A lysine that reaches from a helix toward a row of strand residues is perhaps the most distinctive feature of this site on holo-[acyl-carrier-protein] synthase from Janibacter.

Target sequence: MSEPMGIIGLGTDIVDVARLTRLIERGGPRFLERWFRASELEIRPGGSEALHVAALLATKEATVKALRVSANGPVPWRDIEVTLQPGLSLHGRLRALAAERGACAFRVSMAQTPDHAMATVVALSKADQARL

Starting minibinder, 69 residues: DEELINRAISLVFENVKEEKIKDKEFIILDVFKAVTVALEANNGAPLTEKELKKILKRAKKAVKKFLKS

Co-folded model of the target and the binder:
Amino acid sequence: MSEPMGIIGLGTDIVDVARLTRLIERGGPRFLERWFRASELEIRPGGSEALHVAALLATKEATVKALRVSANGPVPWRDIEVTLQPGLSLHGRLRALAAERGACAFRVSMAQTPDHAMATVVALSKADQARL
Amino acid sequence: DEELINRAISLVFENVKEEKIKDKEFIILDVFKAVTVALEANNGAPLTEKELKKILKRAKKAVKKFLKS
């Protein structure tokens, strides 16, 4: 039997691929480095860079929503590391924030078309913590 | 589970409105995926094929109603 978990956060996001493509073109490598680790930018064979980056971005945005990170300050985007299964790992200040809120695990779902990417992130706690 | 499903659907529809998405098939996929991951996380186990079919049907119904409003 799996250990019971409680949902303490849920976030979703949609990224417009054409808009993202324009941001990458204008911002160049500096834009990508601000948001992504080099390991995150490795493209699967046959994949589209724009769709790949859009999926990563949607996941990072959904994570911010699931954790209710404040909108009034800079978000350390590189501290949300998205993996290919899909999943995520938190680092630095966001890891500390997640721990404060009792988040011990995350589930990630992704979908995309040529025009849009979406992600959903669920933040989970152990069942013995307060549910909200 | 109804509260969780409705919350996932509502979040998707908020994004659809904000981004002005008109692709019905994408919206259905978005709802289906969001609801599925939320329920699987809540249950601690994958949904069965029968359960997934029910969620897809519900996603189609919710999106149809949303686009008519």

All structures and binding outcomes here were estimated by computation, and none was measured.

That lysine, target Lys65, met the binder's first helix, which ran along target Leu10, Thr12 and Ile14. The second helix lay across the target strands between Arg107 and Leu124. Each design was made by mutating the running best, initially the starting binder.

## Design 1

I21L/D30P changed a loop isoleucine that lay against target Ile14 and His116, and an aspartate resting on target Met118. The modelled interface deteriorated. Binder Leu21 kept only His116, and although Pro30 added contact with target Ala111, binder Phe26 and Lys33 left Met118. A helix distorted by proline, a looser loop, or both may have been responsible.

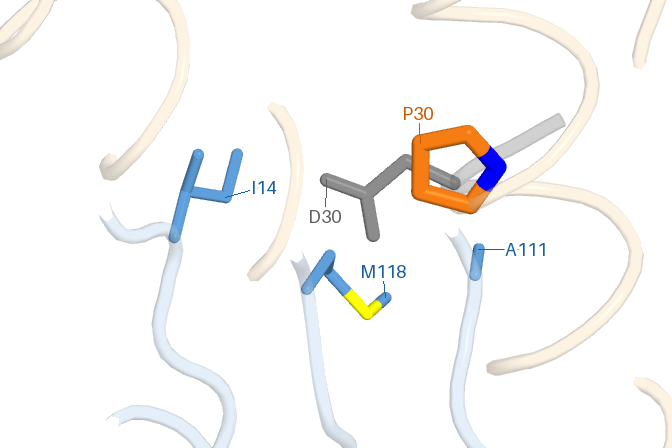
D30P near target Ile14, Ala111 and Met118, with the old side chain gray, the new one orange and target residues blue. The close-ups each come from a single predicted structure, whose polar contacts are dashed; a bond that most other predictions lack is treated as absent in the text.

## Design 2

In V12K/A34L, the original valine grazed target Thr12 and the alanine sat against target Thr120. The pair was predicted to weaken binding greatly. No reliable bound arrangement emerged, possibly because leucine needed more room than the close approach to Thr120 allowed.

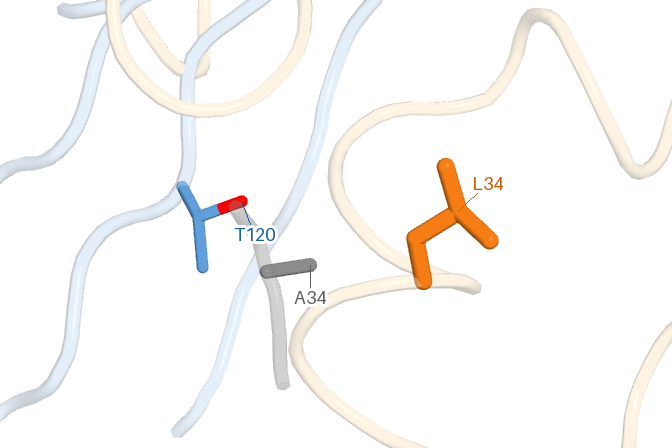
A34L beside target Thr120, overlaid on the earlier pose.

## Design 3

L11Y/A34L/V37L/A41V enlarged Leu11, which touched target Leu10 and Thr12, and three second-helix residues that together covered target Arg107, Ser109, Thr120, Val122 and Leu124. The modelled interaction became much weaker, and the binder could not be placed with confidence. The added bulk may have held the helices away from the strands.

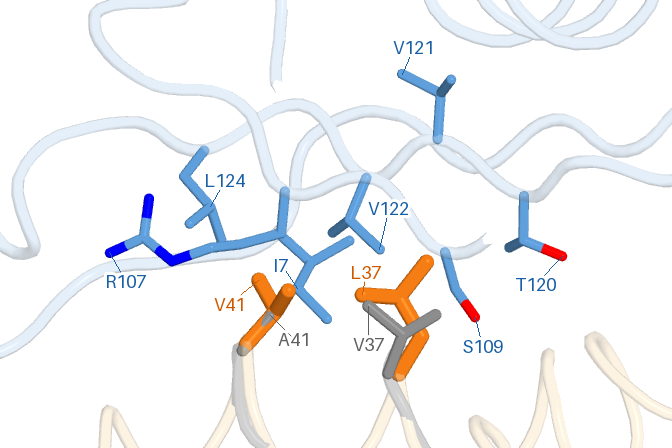
V37L and A41V on the earlier pose, near target Arg107, Thr120, Val122 and Leu124.

## Design 4

L11V/E19I replaced the leucine on target Leu10 and Thr12, along with the glutamate that formed a salt bridge to target Arg19. The mutations were predicted to destabilize the complex severely. Its geometry was left uncertain, but valine's shorter reach and the loss of the charge pair were both plausible costs.

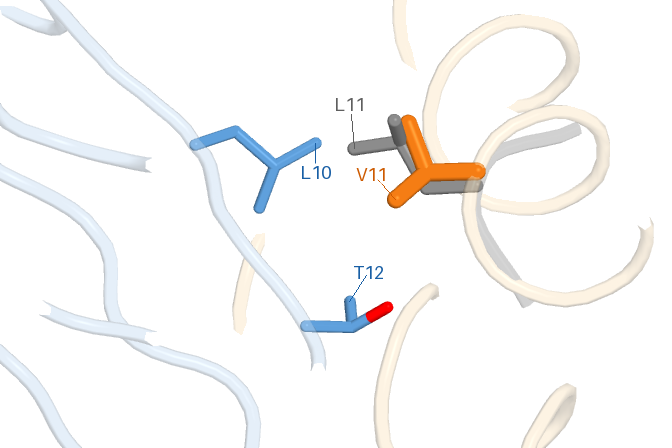
L11V with target Leu10 and Thr12.

## Design 5

F26Y/L29M altered the phenylalanine lying among target Ile14, His116 and Met118, and the leucine on target Ala111. The modelled interface deteriorated sharply. Binder Met29 kept Ala111, but Tyr26 lay against target Thr113 and His116, away from Ile14 and Met118, and binder Asn15 lost its hydrogen bond to target Lys65. A hydroxyl is costly to bury without a partner, which may have displaced the ring.

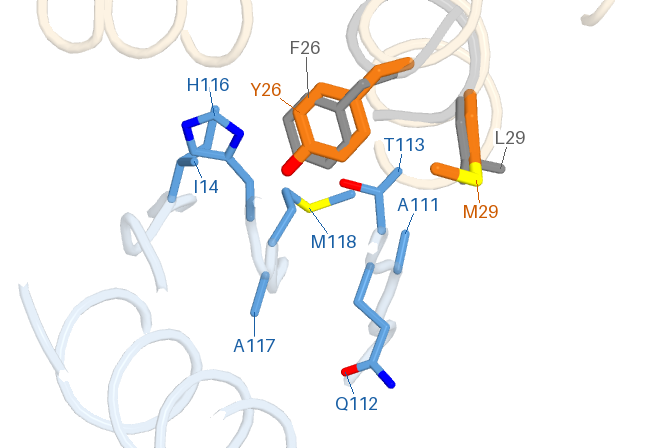
F26Y and L29M with target Ile14, Ala111, Thr113, His116 and Met118.

## Design 6

N15D/I21T/A41Q/G44Y changed the asparagine hydrogen-bonded to target Thr12 and Lys65, the isoleucine on target Ile14 and His116, the alanine on target Arg107, Val122 and Leu124, and a glycine without a steady partner. Binding was predicted to weaken greatly. With no dependable structure, the mutations could not be separated, though polar groups at binder positions 21 and 41 may have suited their hydrophobic neighbors poorly.

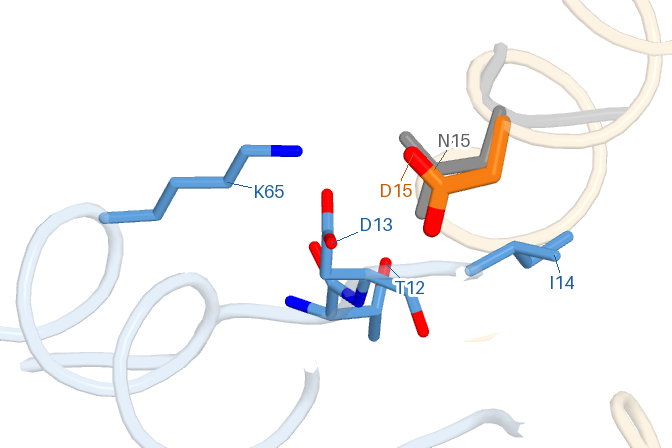
N15D overlaid on the earlier pose, with target Thr12, Asp13, Ile14 and Lys65.

## Design 7

F26M/K33P/V37G/A41F rewrote the face of the second helix, whose contacts stretched from target Ile14 through Met118 to Leu124. The modelled interaction grew far weaker, and no clear placement was found. Proline and glycine both tend to unsettle helices, so the scaffold may have suffered along with the packing.

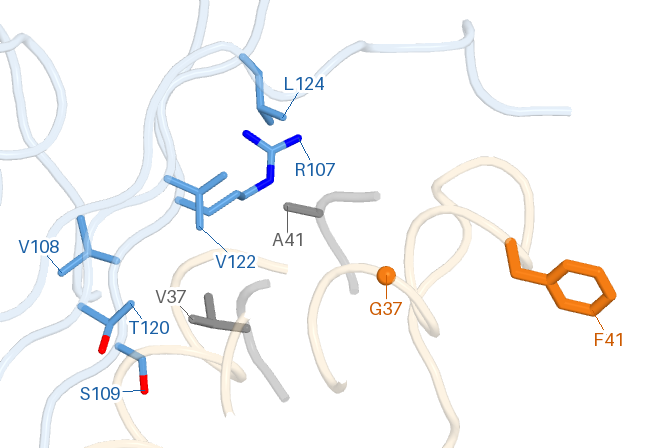
A41F and V37G on the earlier pose, near target Arg107, Thr120, Val122 and Leu124.

## Design 8

L11I/N15I substituted the leucine on target Leu10 and Thr12 and the asparagine bonded to target Thr12 and Lys65. This was predicted to destabilize the complex markedly, leaving the binder's position unresolved. An isoleucine side chain cannot form hydrogen bonds, a likely cost at position 15, and its early branch may have fitted position 11 poorly.

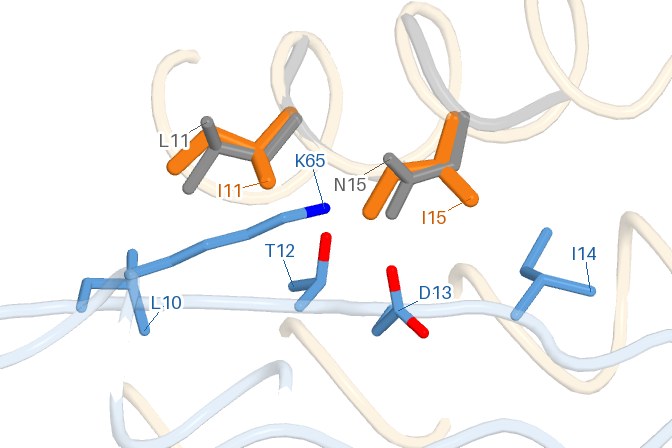
N15I and L11I on the earlier pose, with target Leu10, Thr12 and Lys65.

## Design 9

A8V/N42A involved two marginal residues, an alanine that brushed target Leu10 and an asparagine that brushed target Met5 and Ile7. The modelled interface improved, and this design became the running best. Both new side chains still touched the target only lightly, and binder Lys33 lost its contact with target Met118, so the contacts did not explain the gain.

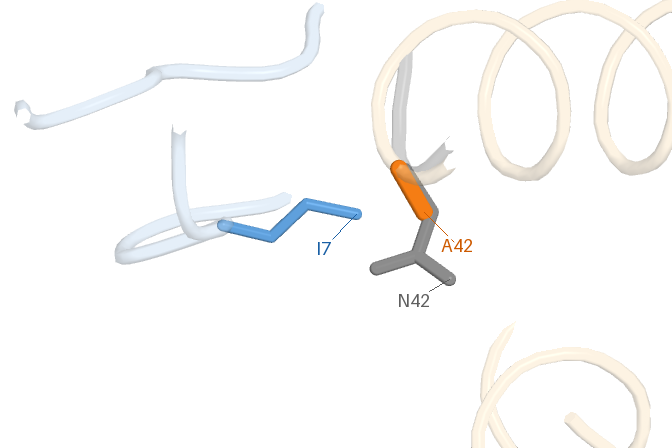
N42A beside target Ile7.

## Design 10

F26N/V37I replaced the ring that now touched target Ile14, Thr113, His116 and Met118, and the valine on target Arg107, Ser109 and Thr120. A much weaker modelled interaction followed, with no trustworthy bound structure. Small, polar asparagine probably could not cover the ring's patch, and isoleucine may have crowded the strands.

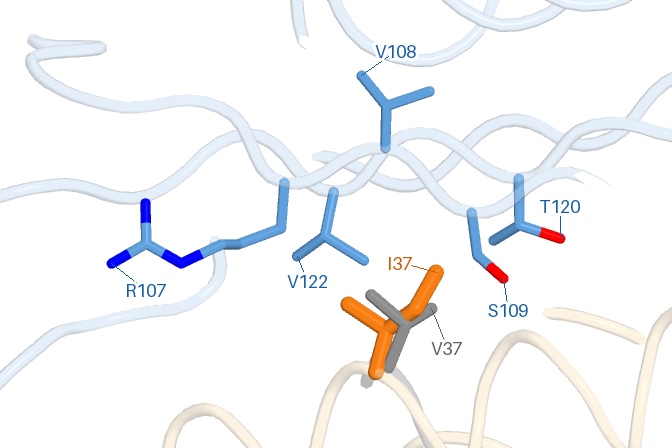
V37I with target Arg107, Ser109, Thr120 and Val122.

## Design 11

E19P/F26M removed the glutamate paired with target Arg19 and the ring beside target His116 and Met118; both also touched target Ile14. The modelled interface deteriorated greatly, and its arrangement became uncertain. Proline offered no charge and methionine no flat aromatic face, and either loss could have mattered.

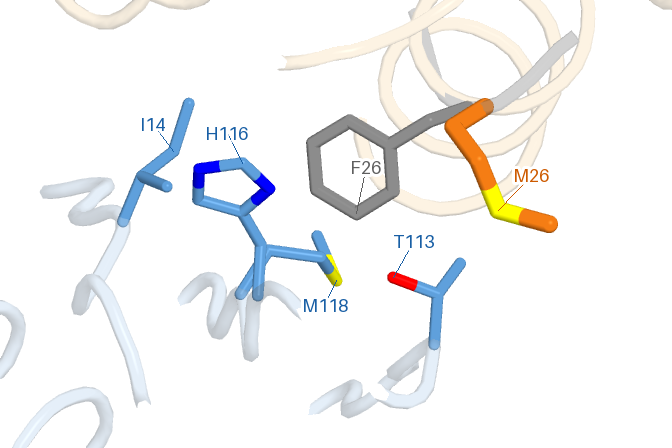
F26M overlaid on the earlier pose, among target Ile14, Thr113, His116 and Met118.

## Design 12

L11K/E19D/L29A/A42R changed the partners of target Leu10, Arg19 and Ala111, plus the alanine near target Met5 and Ile7. Together they were predicted to weaken binding substantially. Binder Lys11 still lay on Leu10 and Arg42 remained peripheral, but Asp19 made no salt bridge and Ala29 had no lasting contact. The shortened side chains apparently fell short of their partners.

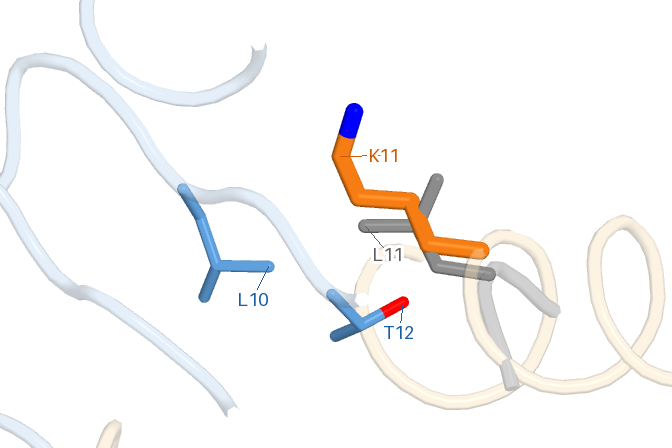
L11K with target Leu10 and Thr12.

## Design 13

V16L/F26N exchanged a valine that skimmed target Ile14 and the phenylalanine spanning target Ile14, Thr113, His116 and Met118. The complex was predicted to be strongly destabilized, with no settled orientation. Because Design 10 shared F26N and fared similarly, loss of the ring was the likelier cause, although it was never tested alone.

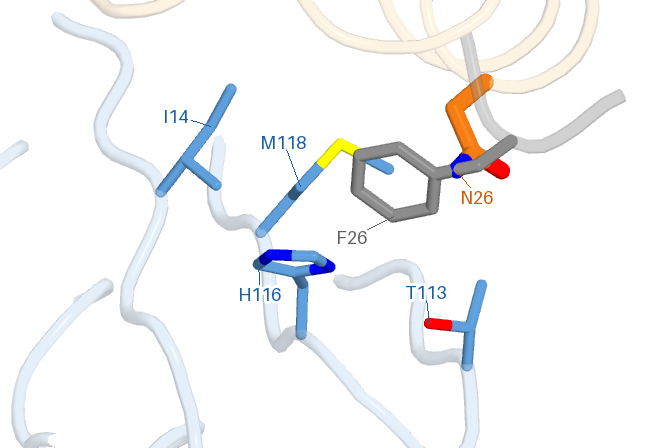
F26N among target Ile14, Thr113, His116 and Met118.

## Design 14

V37M/A41W replaced the valine on target Arg107, Ser109 and Thr120 and the alanine on target Val122 and Leu124. The modelled interaction became far weaker. No reliable contacts could be assigned, but the result agreed with Design 3 in suggesting little spare room beneath this end of the helix.

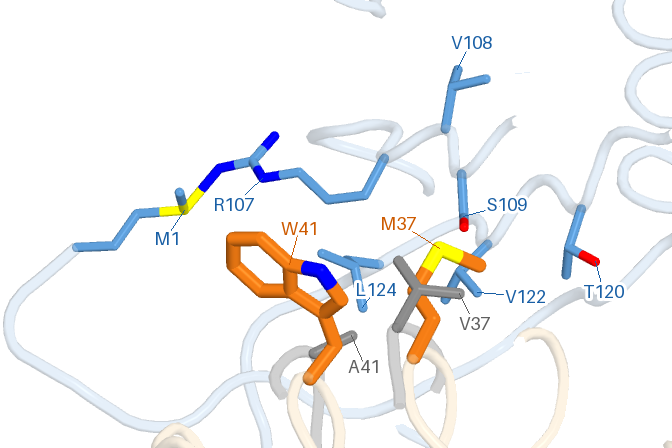
V37M and A41W with target Arg107, Ser109, Thr120, Val122 and Leu124.

## Design 15

R7L/V12Y/N15H/A38E changed the asparagine bonded to target Thr12 and three residues in light contact with target Leu10, Thr12, Ile7 and Val122. The modelled interface deteriorated severely, and the binder had no well-defined position. Histidine may have missed asparagine's hydrogen-bond geometry, while binder Glu38 would have brought charge toward a hydrophobic patch.

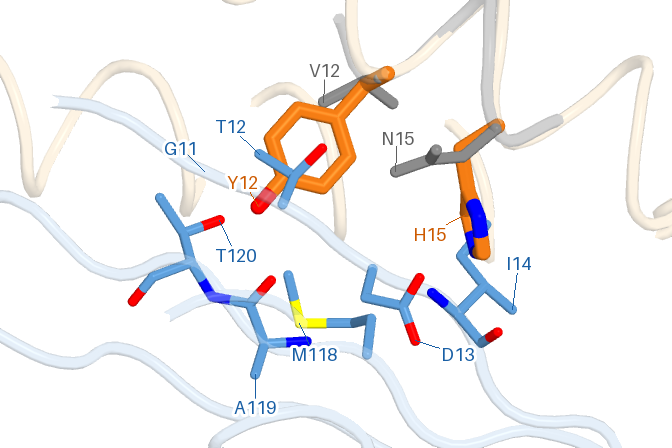
N15H and V12Y on the earlier pose, near target Thr12, Asp13, Ile14 and Met118.

## Design 16

V16F/I21Q altered the valine at the edge of target Ile14 and the isoleucine against target Ile14 and His116. Predicted binding weakened greatly, and no convincing complex was obtained. Crowding by phenylalanine or the polarity of glutamine could have spoiled the packing around Ile14.

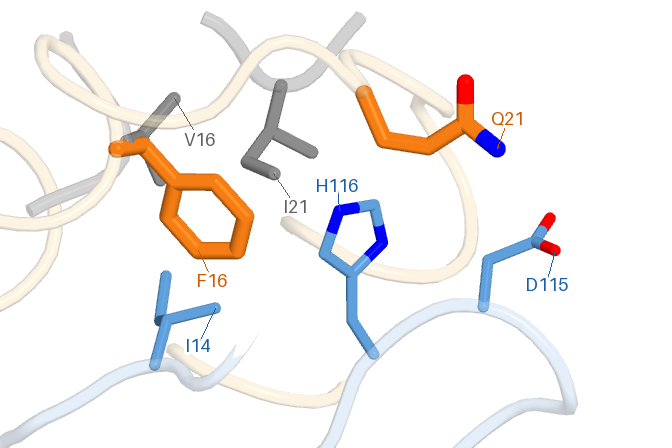
I21Q and V16F on the earlier pose, with target Ile14, Asp115 and His116.

## Design 17

In L11M/V16S/L29V/D30N, the original residues met target Leu10, Ile14 (lightly), Ala111 and Met118, respectively. The modelled interaction got weaker. Binder Val29 scarcely reached Ala111, yet Met11 spread onto target Gly11 and Thr12, and binder Phe26 and Lys33 gained contacts too. The contacts therefore gave no clear explanation.

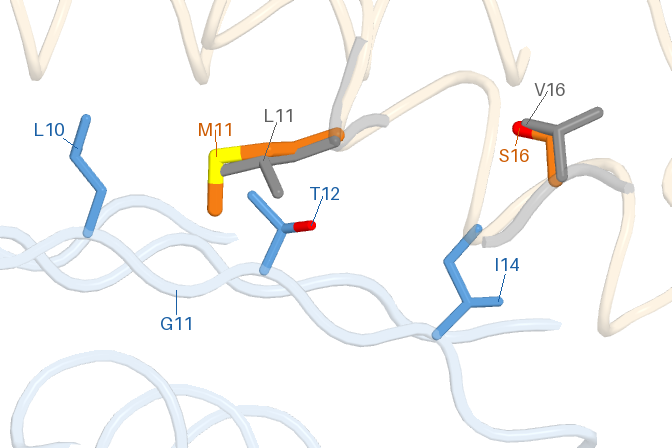
L11M and V16S with target Leu10, Gly11, Thr12 and Ile14.

## Design 18

N15D/A45R changed the asparagine that hydrogen-bonded to target Thr12 and touched target Ile14, and a loop alanine with no steady contact. The pair was predicted to stabilize the complex and joined A8V/N42A in the running best.

Binder Asp15 kept a hydrogen bond to Thr12, added one to the backbone of target Asp13, and formed a salt bridge with target Lys65. The backbone of binder Leu11 also bonded to Thr12. Since Arg45 found no partner, the aspartate probably supplied the gain, its attraction to Lys65 outweighing repulsion from Asp13. In hindsight, the loss in Design 6 likely came from the mutations accompanying N15D.

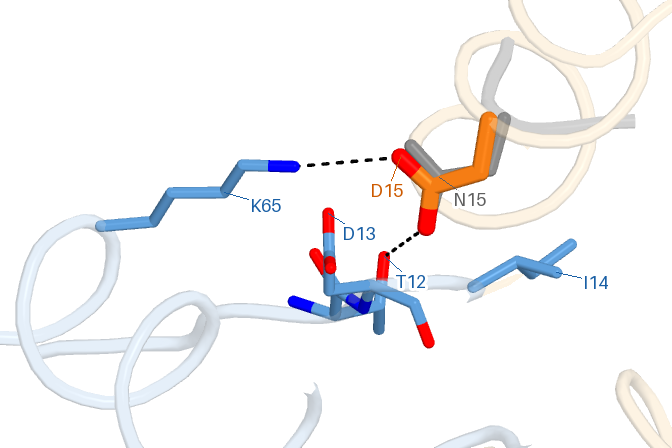
N15D with target Thr12, Asp13, Ile14 and Lys65.

## Design 19

V16A/I21V/L29E/D30S replaced the valine grazing target Ile14, the isoleucine on target Ile14 and His116, the leucine on target Ala111 and Met118, and the aspartate on Met118. The modelled interface improved, and all four mutations were kept. Binder Val21 and Ser30 preserved their predecessors' contacts, and Glu29 retained Ala111. Binder Phe26 extended onto target Ala111 and Ala117, and Leu11 settled against target Thr12. Smaller side chains may have allowed a closer fit, though no single mutation could be credited.

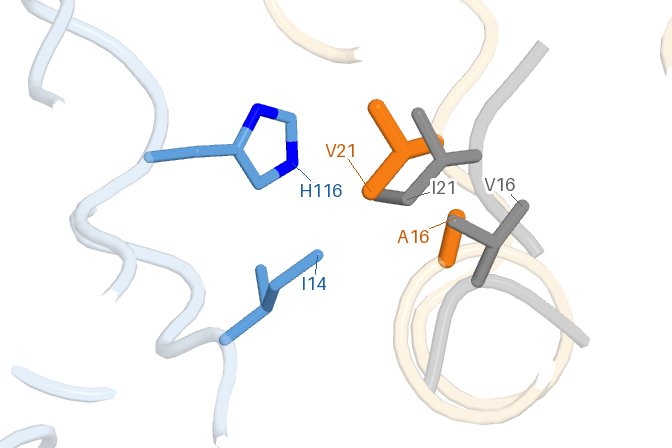
I21V and V16A with target Ile14 and His116.

## The final design and the site's preferences

Design 19 was the best overall, carrying A8V/N15D/V16A/I21V/L29E/D30S/N42A/A45R. Its interface was confidently modelled, and its predicted binding was far stronger than that of the starting binder.

Final sequence: DEELINRVISLVFEDAKEEKVKDKEFIIESVFKAVTVALEAANGRPLTEKELKKILKRAKKAVKKFLKS

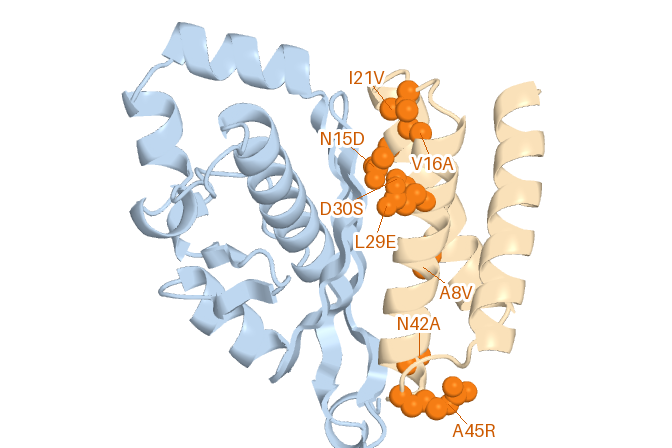
The final complex, with the target pale blue, the binder pale orange and side chains that differ from the start as orange spheres.

Because mutations always came in groups, preferences at single positions remained inferences. On the binder's first helix, the predictions favored leucine at 11 against target Leu10 and Thr12, aspartate at 15 linking target Thr12, Asp13 and Lys65, and glutamate at 19, long enough to reach target Arg19. Around target Ile14 and His116, they favored a compact, branched hydrophobic residue such as valine at 21, and phenylalanine at 26, which also covered target Met118. Along the second helix, Lys33 bonded to the backbone of target Met110, while the small Ala34, Val37 and Ala41 lay close against the strands.

The predictions disfavored designs that added bulk at binder positions 34, 37 or 41, replaced Phe26, made position 21 polar, gave up the polar links at 15 and 19, or put proline into either contacting helix.